# Reading a Strand-Paired Minibinder, Swap by Swap

The target is 3-dehydroquinate dehydratase 2, an enzyme that removes water from 3-dehydroquinate in the shikimate pathway. The chain modelled here may be one domain of it.

Target sequence: MKPLILVLNGPNLNMLGTREPAQYGHETLADLAQGCADTAHAHGLEIEFRQTNHEGELIDWIHAARGRCAGIVINPGAWTHTSVAIRDALVASELPVIEVHLSNVHKREPFRHLSFVSSIAVGVICGLGSHGYRMALSHFAELLQERAA

The binder is a 76-residue minibinder, and this is where it starts.

Starting design: MAKHILNFLVLPPQNDKGNLPAYNADVEIDAPKDISKDELLDLAIEAAKERYKEVTGKYASKVDEAEIKVRLVSVN

This is the structural model for those sequences.
Amino acid sequence: MKPLILVLNGPNLNMLGTREPAQYGHETLADLAQGCADTAHAHGLEIEFRQTNHEGELIDWIHAARGRCAGIVINPGAWTHTSVAIRDALVASELPVIEVHLSNVHKREPFRHLSFVSSIAVGVICGLGSHGYRMALSHFAELLQERAA
Amino acid sequence: MAKHILNFLVLPPQNDKGNLPAYNADVEIDAPKDISKDELLDLAIEAAKERYKEVTGKYASKVDEAEIKVRLVSVN
């Protein structure tokens, strides 16, 4: 059957499109999920798309992906810059990880310049809005095609 | 009879409804090639609910049908 990619979203992303539209545009989390679904379908992938404001829940979802999913696309939100626990969960999953950010975190506050995830990720995509998620999914399709060959 | 491949997206509301995930997959419906669109849609929605329950462990009765989007991919 088609490989399943887990798309994870950290804190505050449930507010996307409902606050600060001048900064983040009008695209909602639902619009983002739809775009991911369309891209996954075009590339022969399934997706499971989740968001939480609860760090332990995110960790539990990462654990549950082990042996079930083929890869993880993760926007950890603020936990990018604070959470060794999420980093360790991603390592324990034994899955390939692509880190994404809607904004260019390197143009923002200095405390956003460090990522606890980047050193264990296949790659990092930031500053390209929702395109970053879709690019990550396209890349997983290519990686999994090479693995199946 | 024909194989109808439909893509579905379960898209729960953003508010807190027990952390229901969005989920996207294909379903395969064996039906006459000339099945009506309405009947095919009904079959696809029910298949999507069953698939959603299998993958996520959430009961289909917790997912509003208005939050299930379906599109035809192919007929073979």
């Amino acid at each position: 059957m088609k490989p399943l990619i887990l798309v994870l979203n950290g804190p505050n992303l449930n507010m996307l499109g409902t606050r600060e539209p001048a900064q983040y545009g009008h695209e909602t989390l639902a619009d983002l999920a739809q775009g991911c679904a369309d891209t996954a379908h075009a590339h022969g992938l399934e997706i499971e798309f989740r968001q939480t404001n609860h760090e332990g829940e995110l960790i539990d979802w990462i654990h549950a992906a082990r042996g079930r999913c083929a890869g993880i696309v993760i926007n950890p939100g603020a936990w990018t810059h604070t959470s060794v626990a999420i980093r360790d969960a991603l390592v324990a999953s034994e899955l390939p990880v692509i880190e994404v950010h809607l904004s260019n975190v390197h143009k923002r506050e200095p405390f956003r310049h460090l990522s606890f995830v980047s050193s264990i990720a296949v790659g990092v995509i930031c500053g390209l809005g929702s395109h970053g998620y879709r690019m990550a999914l396209s890349h997983f399709a290519e990686l999994l095609q090479e693995r199946a060959a | 009879m024909a194989k109808h491949i439909l893509n579905f997206l379960v898209l729960p509301p953003q508010n807190d409804k027990g952390n229901l995930p969005a989920y996207n997959a294909d379903v395969e419906i064996d039906a006459p090639k000339d099945i009506s669109k309405d009947e095919l849609l009904d079959l696809a929605i029910e298949a999507a609910k069953e698939r959603y329950k299998e993958v996520t462990g959430k009961y289909a009765s917790k997912v509003d049908e208005a939050e299930i989007k379906v599109r035809l991919v192919s007929v073979n």

In the model, the binder's second strand, roughly Asn19 to Asp26, runs beside a target strand spanning Glu46 to Gln51. Backbone hydrogen bonds tie binder Ala22 to target Phe49 and binder Asn24 to target Ile47. The first strand rests on a target helix: Leu9 meets Gln34 and Ala37, Leu11 meets Ala30, and Asn7 meets His41. Charges sit around the edges, with binder Asp26 paired to target Lys2, Arg51 to Glu46, and Arg71 to Asp38. Every structure and every effect on binding described here was computed, and none was measured in a laboratory.

Each mutant below is compared with the template, meaning the best design so far. A swap joins the template only when the text says so.

## 1. p.Tyr23Lys

What happens when an aromatic residue facing acidic neighbours becomes a charged one? Tyr23, on the second strand, hydrogen-bonds to the target's Glu46 and lies against its Glu48. The mutant carries p.Tyr23Lys.

The swap is predicted to be harmless, with computed binding about level, and the template stays as it was. Lys23 forms a salt bridge with Glu46 and still lies against Glu48. Probably one good polar partner has simply replaced another: the hydroxyl gives way to a positive charge that suits an acidic patch.

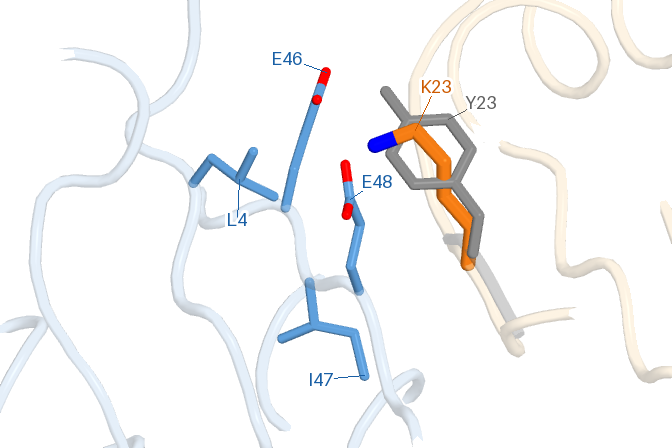
p.Tyr23Lys in close-up, with the old side chain in gray, the new one in orange and target residues Leu4, Glu46, Ile47 and Glu48 in blue. The close-ups each come from a single predicted structure, whose polar contacts are dashed; some don't hold up in repeat predictions, and the text doesn't count them.

## 2. p.Asn24His

Can a ring stand in for a small amide in the middle of the paired strand? Asn24 touches the target's Ala37, and its backbone pairs with that of Ile47. The mutant carries p.Asn24His.

Computed binding goes down, and the template is unchanged. The model no longer places the complex with confidence, so there are no new contacts to read. One possible reason is that histidine gives up the amide group that asparagine offers at this spot.

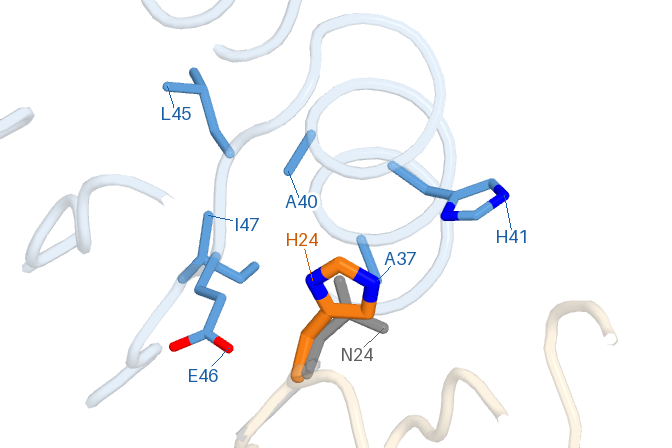
p.Asn24His in close-up, with target residues Ala37, Ala40, His41, Leu45, Glu46 and Ile47.

## 3. p.Leu9Phe, p.Gln14Leu and p.Tyr23Lys

What if three positions change together? Leu9, on the first strand, rests on the target's Gln34 and Ala37. Gln14, in the loop that follows, touches Leu29. Tyr23 has the Glu46 and Glu48 contacts described earlier. The mutant carries p.Leu9Phe, p.Gln14Leu and p.Tyr23Lys.

The combination is predicted to be helpful, and all three swaps enter the template. Phe9 now reaches Ala33 as well as Gln34 and Ala37, Leu14 touches Leu29 and Phe49, and Lys23 forms salt bridges with both Glu46 and Glu48. Larger or greasier side chains plausibly suit this mostly nonpolar helix face. Since p.Tyr23Lys alone made little difference, the gain probably needs one or both of the others, but no mutant separates them.

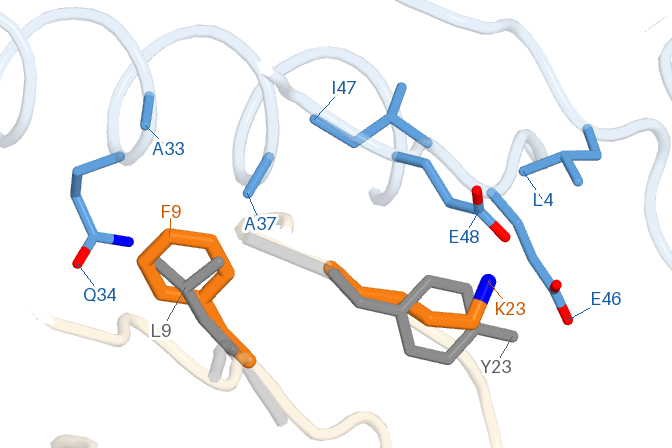
p.Tyr23Lys and p.Leu9Phe in close-up, with target residues Leu4, Ala33, Gln34, Ala37, Glu46, Ile47 and Glu48.

## 4. p.Ala22Gly

Does the single methyl group of Ala22 matter? This second-strand residue meets the target through a backbone-to-backbone hydrogen bond with Phe49. The mutant carries p.Ala22Gly.

The swap is predicted to be harmful, and the template keeps alanine. Gly22 holds the same backbone bond, so the loss doesn't show at the position itself. Next door, though, Lys23 loses its salt bridge with Glu46 and its contact with Glu48. Removing the methyl may unsettle the neighbours, but the contacts only hint at this.

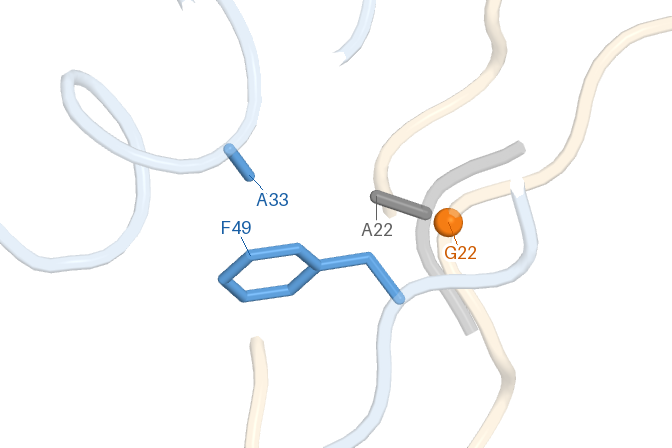
p.Ala22Gly in close-up, with target residues Ala33 and Phe49.

## 5. p.Asp26Trp

Could a large aromatic side chain serve at the end of the second strand? Asp26 forms a salt bridge with the target's Lys2 and lies against it. The mutant carries p.Asp26Trp.

Computed binding goes down sharply, so aspartate stays. The complex can't be placed confidently, and no new contacts can be described. The likeliest reason is the lost negative charge, which leaves Lys2 without its partner.

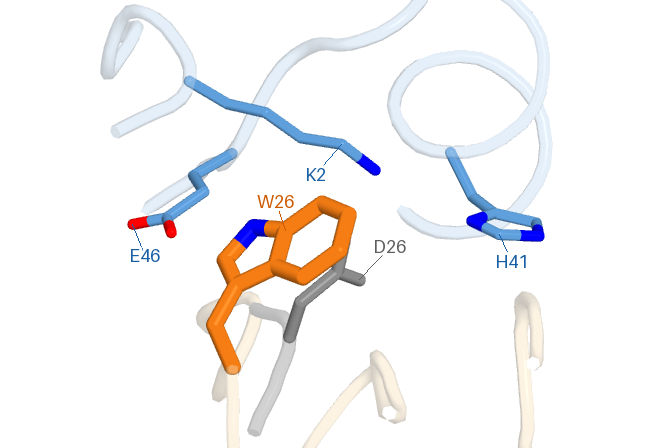
p.Asp26Trp in close-up, laid onto the earlier design's pose, with target residues Lys2, His41 and Glu46.

## 6. p.Val73Lys

Is there room for a longer, charged side chain near the end of the third strand? Val73 only grazes the target's His41. The mutant carries p.Val73Lys.

This swap is predicted to be harmful, and valine remains in the template. Lys73 does rest more firmly against His41. Elsewhere, however, Asn24 loses its backbone pairing with Ile47, and Asp26 loses some of its contact with Lys2. The new touch apparently doesn't pay for those losses, though the contacts don't show how they are linked.

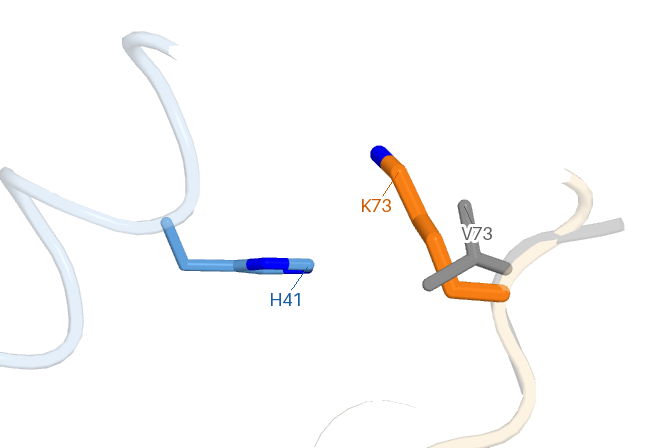
p.Val73Lys in close-up, with target residue His41.

## 7. p.Arg71Asp

What does reversing a charge do on the third strand? Arg71 forms a salt bridge with the target's Asp38 and also lies against His41. The mutant carries p.Arg71Asp.

Computed binding drops by a large margin, and arginine stays. The model finds no trustworthy arrangement of the two chains. Like charges offer a simple explanation: an aspartate here would face Asp38, where attraction is replaced by repulsion.

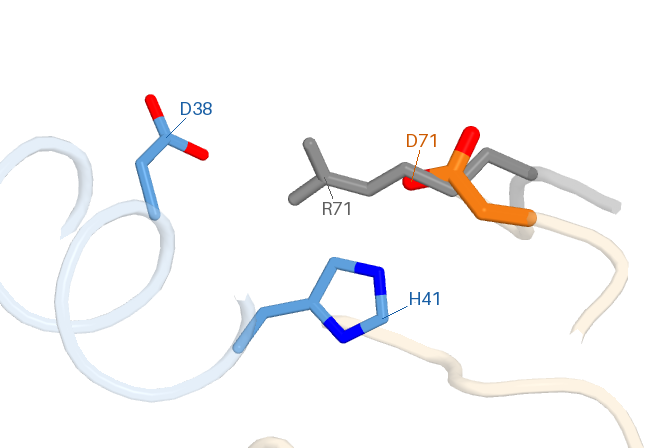
p.Arg71Asp in close-up, with target residues Asp38 and His41.

## 8. p.Leu14Arg, p.Pro21Gln and p.Asp26Glu

How does the template take two more polar side chains plus a longer acid? Leu14 touches the target's Leu29 and Phe49, Pro21 lies against Glu48 and Arg50, and Asp26 pairs with Lys2. The mutant carries p.Leu14Arg, p.Pro21Gln and p.Asp26Glu.

Together they are predicted to be very harmful, and none is kept. With the pose uncertain, there are no contacts to compare. Placing a charged arginine where leucine met Leu29 and Phe49 is a plausible cause, but the swaps came as a set and the blame can't be divided.

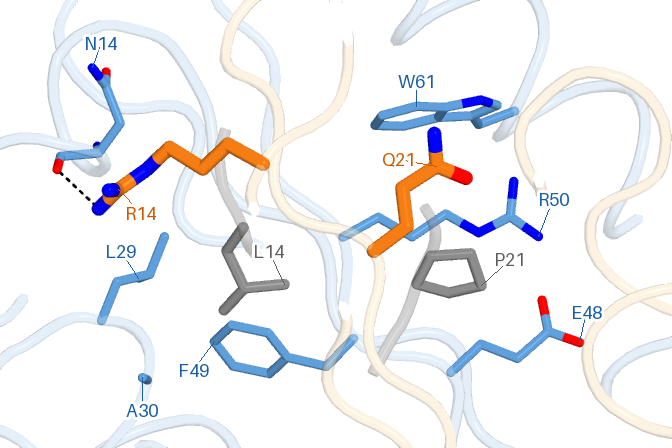
p.Pro21Gln and p.Leu14Arg in close-up, with target residues Asn14, Leu29, Ala30, Glu48, Phe49, Arg50 and Trp61.

## 9. p.Ala22Val

If glycine is too little at position 22, is valine better? Ala22 still makes its backbone hydrogen bond to the target's Phe49. The mutant carries p.Ala22Val.

Computed binding goes down, and alanine holds its place. Val22 keeps the backbone bond and adds contact with Ala33 and Phe49, which sounds like an improvement. Meanwhile Leu14 lets go of Phe49, and the Asn24 side chain loses its hydrogen bond to the backbone of Ile47. The extra bulk may be crowding its neighbours.

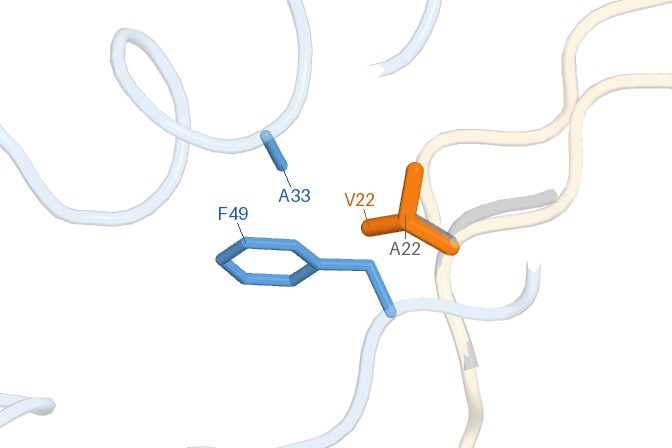
p.Ala22Val in close-up, with target residues Ala33 and Phe49.

## 10. p.Leu14Trp

Would a bigger greasy side chain cover more of the target from the loop? Leu14 touches Leu29 and Phe49. The mutant carries p.Leu14Trp.

The predicted effect is neutral, so leucine remains. Trp14 spreads over Leu29, Ala30, Ala33 and Phe49, yet the backbone pairing between Asn24 and Ile47 disappears. The added nonpolar contact and the lost pairing may roughly cancel.

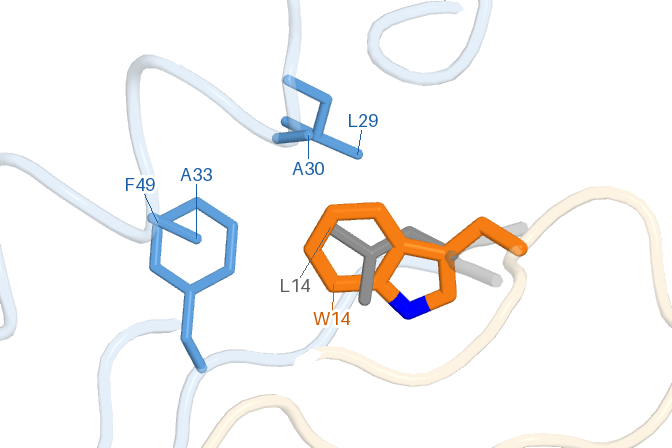
p.Leu14Trp in close-up, with target residues Leu29, Ala30, Ala33 and Phe49.

## 11. p.Ala22Asn

What about a polar side chain at position 22? Ala22 offers the target's Phe49 a backbone hydrogen bond and little else. The mutant carries p.Ala22Asn.

It is predicted to be strongly harmful, and the template is unchanged. The modelled complex loses its confident placement. Asparagine is both larger than alanine and polar, a poor match for a spot close to Ala33 and Phe49.

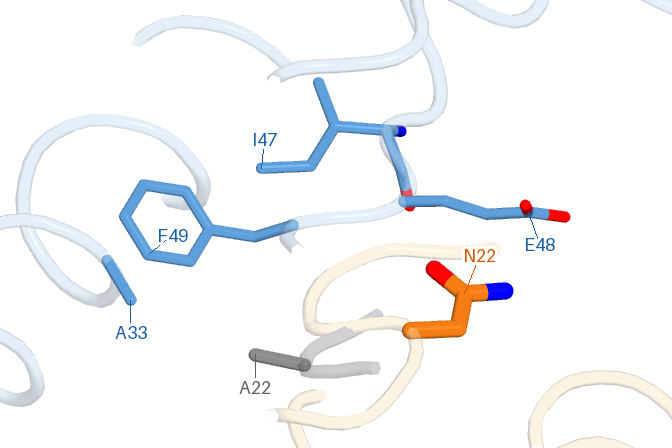
p.Ala22Asn in close-up, with target residues Ala33, Ile47, Glu48 and Phe49.

## 12. p.Asn7Glu

Can an acid replace the amide that greets His41? Asn7, on the first strand, hydrogen-bonds to this target histidine and rests against it. The mutant carries p.Asn7Glu.

Computed binding goes far down, and asparagine stays. No reliable pose emerges. Glutamate swaps a neutral amide for a longer, negatively charged group, which probably disturbs the snug polar contact with His41.

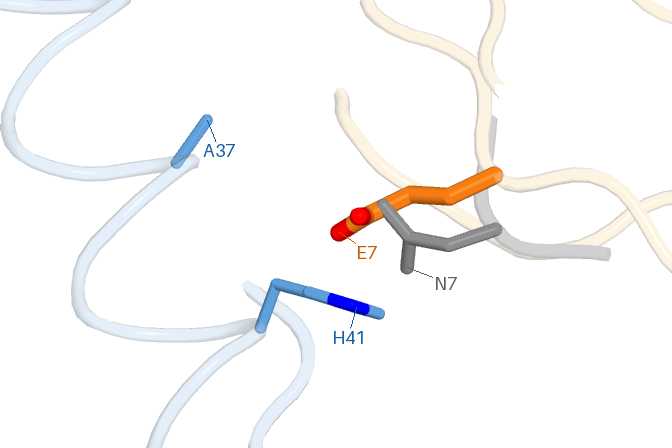
p.Asn7Glu in close-up, with target residues Ala37 and His41.

## 13. p.Asn24Gln

Histidine has been tried at position 24, so what does a longer amide do? In the current template the Asn24 side chain hydrogen-bonds to the backbone of the target's Leu45 and Ile47 and touches Glu46, while its own backbone pairs with Ile47. The mutant carries p.Asn24Gln.

The swap is predicted to be helpful, and Gln24 joins the template. It keeps the side-chain bond to the Leu45 backbone and the backbone pairing with Ile47, and it now also rests on Ala37 and His41. The likely reason is reach: glutamine keeps the amide but is one carbon longer.

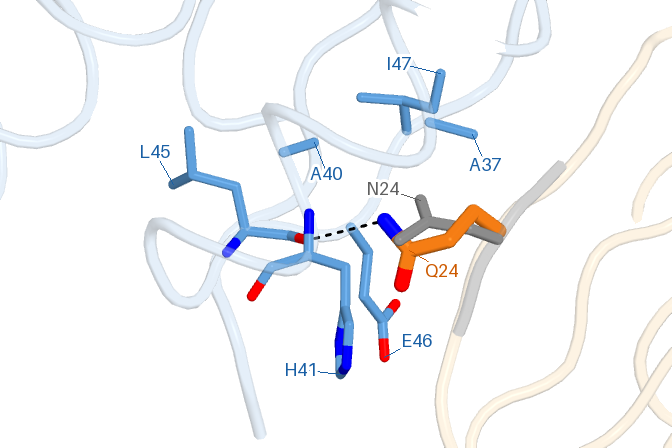
p.Asn24Gln in close-up, with target residues Ala37, Ala40, His41, Leu45, Glu46 and Ile47.

## 14. p.Asp26Asn

Is it the shape of Asp26 that counts, or its charge? Asparagine is almost the same size but neutral, which makes this a clean comparison. Asp26 holds its salt bridge with the target's Lys2. The mutant carries p.Asp26Asn.

Predicted binding falls steeply, and aspartate is retained. The pose is again too uncertain to read. With size nearly constant, the missing negative charge is the natural suspect.

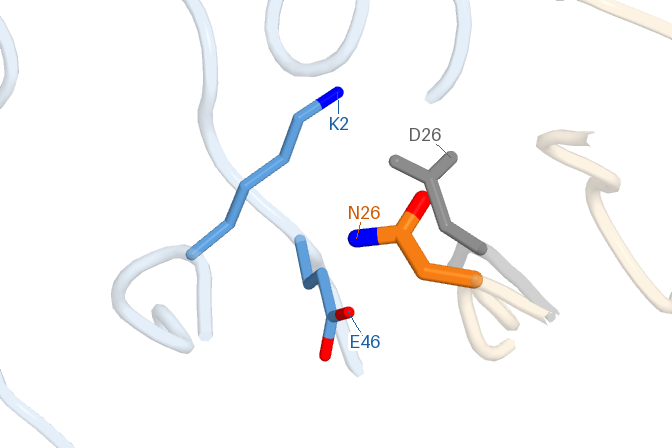
p.Asp26Asn in close-up, laid onto the earlier design's pose, with target residues Lys2 and Glu46.

## 15. p.Leu20Phe

Can a residue with no steady target contact be given a job? Leu20 sits near the start of the second strand and has no lasting partner. The mutant carries p.Leu20Phe.

Computed binding goes up, and Phe20 enters the template. It settles against the target's Leu29, Ala30, Ala33 and Phe49, and its backbone pairs with Gln51. Some older contacts go, including Leu14 with Phe49 and Asn19 with Glu57. A large aromatic side chain among nonpolar neighbours probably outweighs them.

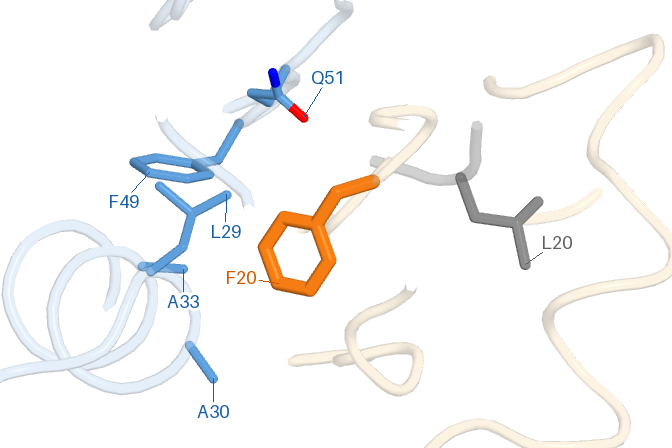
p.Leu20Phe in close-up, with the old binder laid onto the new pose and target residues Leu29, Ala30, Ala33, Phe49 and Gln51.

## 16. p.Asp26Val

Does a compact, greasy side chain fare any differently beside Lys2? Asp26 still lies against this target lysine and pairs with its charge. The mutant carries p.Asp26Val.

It is predicted to be severely harmful, so the template keeps Asp26. No dependable contacts can be read. Valine, like tryptophan and asparagine before it, carries no negative charge to answer the lysine.

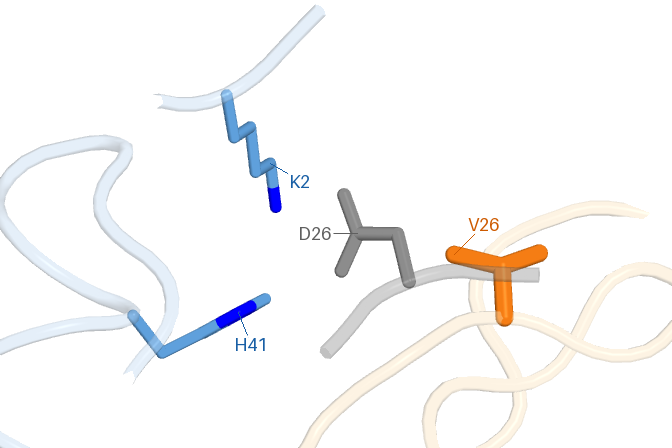
p.Asp26Val in close-up, with target residues Lys2 and His41.

## 17. p.Asn19Ser, p.Ala22Met and p.Ala25Asn

What if three sites along the second strand change at once? Asn19 just grazes the target's Gln51, Ala22 makes its backbone bond to Phe49, and Ala25 rests on Glu46. The mutant carries p.Asn19Ser, p.Ala22Met and p.Ala25Asn.

Computed binding collapses, and all three are left out. The pose is not confident. The long methionine at position 22 may be too big, in line with the valine result, but nothing here isolates it from its companions.

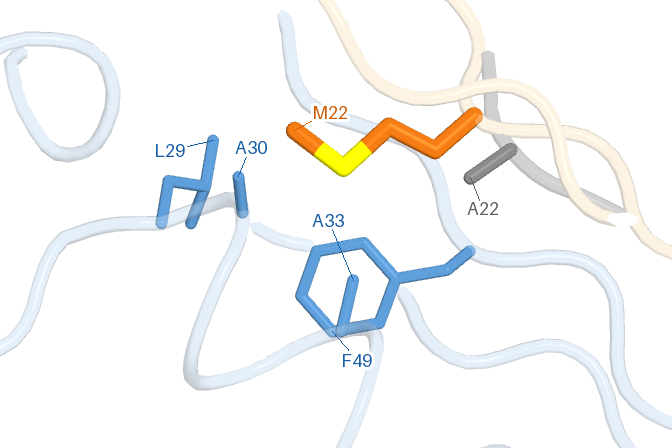
p.Ala22Met in close-up, with target residues Leu29, Ala30, Ala33 and Phe49.

## 18. p.Pro21Ile

Can position 21 make more of its surroundings? Pro21 now makes only slight contact with the target's Phe49 and Arg50. The mutant carries p.Pro21Ile.

The swap is predicted to be helpful, and Ile21 becomes part of the template. It rests on Arg50 and reaches Trp61, and the Lys23 side chain gains a hydrogen bond to the backbone of Ile47. Isoleucine's larger nonpolar surface likely suits the tryptophan.

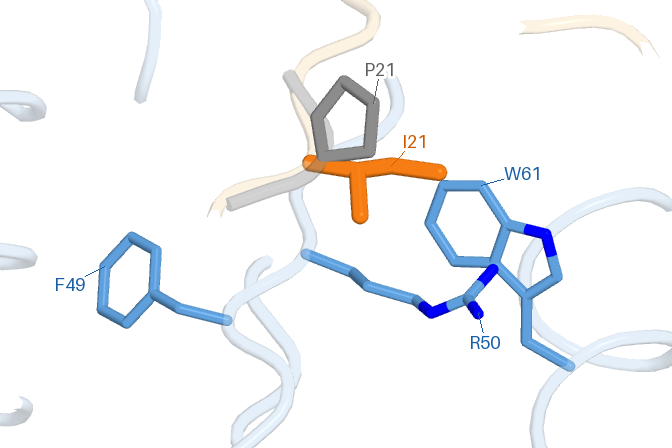
p.Pro21Ile in close-up, with target residues Phe49, Arg50 and Trp61.

## 19. p.Ala25Met

Would a long, flexible side chain improve on Ala25? The alanine rests against the target's Glu46. The mutant carries p.Ala25Met.

Computed binding goes down, and alanine stays. Met25 hardly meets Glu46, and Leu14 loses its contacts with Leu29 and Ala30. A bulky nonpolar side chain has little to gain beside a charged glutamate, which may be part of the reason.

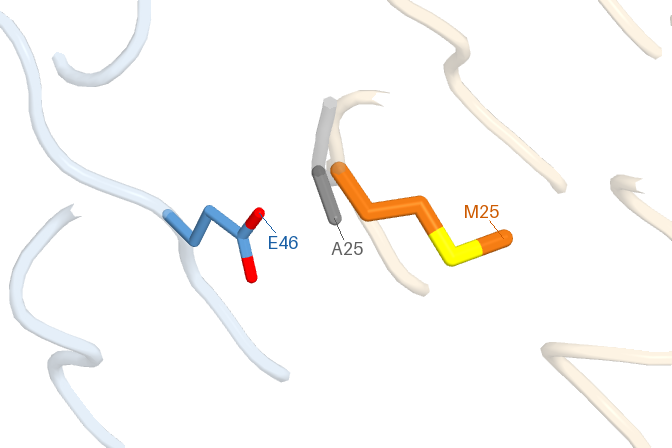
p.Ala25Met in close-up, with target residue Glu46.

## The design that comes out on top

The best design is the template as it stood after p.Pro21Ile. It differs from the start by p.Leu9Phe, p.Gln14Leu, p.Leu20Phe, p.Pro21Ile, p.Tyr23Lys and p.Asn24Gln. Its predicted binding is far better than the starting design's, and its modelled interface is confident.

Final design: MAKHILNFFVLPPLNDKGNFIAKQADVEIDAPKDISKDELLDLAIEAAKERYKEVTGKYASKVDEAEIKVRLVSVN

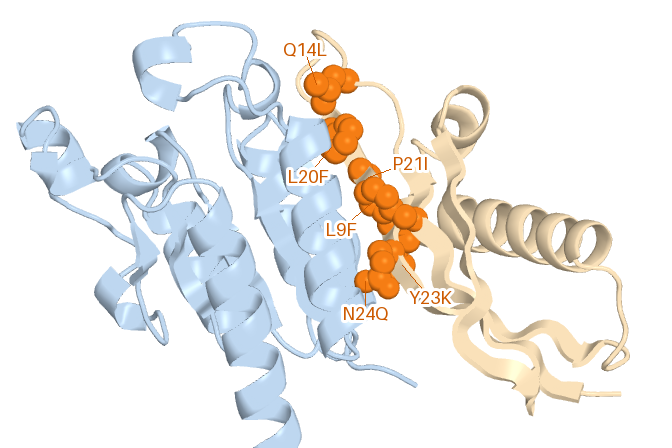
The whole final complex, with the target in pale blue, the binder in pale orange and the side chains that differ from the start as orange spheres.

## What this target wants from a binder

The predictions favor a strand that pairs with the target's Glu46 to Gln51 strand and carries the right side chain at each step. Position 20 wants a large aromatic to cover Leu29, Ala33 and Phe49. Position 21 favors a nonpolar isoleucine near Arg50 and Trp61. Position 22 should stay alanine: glycine, valine and asparagine all score as harmful, so both trimming and enlarging look risky. Position 23 accepts tyrosine or lysine, with lysine answering Glu46 and Glu48. Position 24 favors glutamine, a long amide, over asparagine, and histidine looks poor. Position 25 is best left as a small alanine.

Charge matters at the edges. Asp26 should keep its negative charge for Lys2, since every neutral replacement is predicted to be very harmful; glutamate was seen only in a failing set, so it remains unsettled. Arg71 should stay positive opposite Asp38. Asn7 suits His41 better than an acid does, and Val73 is better left alone than made into lysine.

On the helix side, phenylalanine at position 9 and leucine at position 14 look favorable, but they arrived together, so their separate worth is unknown. Tryptophan at 14 adds contact without a predicted gain. The broader lesson is that a new contact helps only if the strand pairing and its neighbours survive it.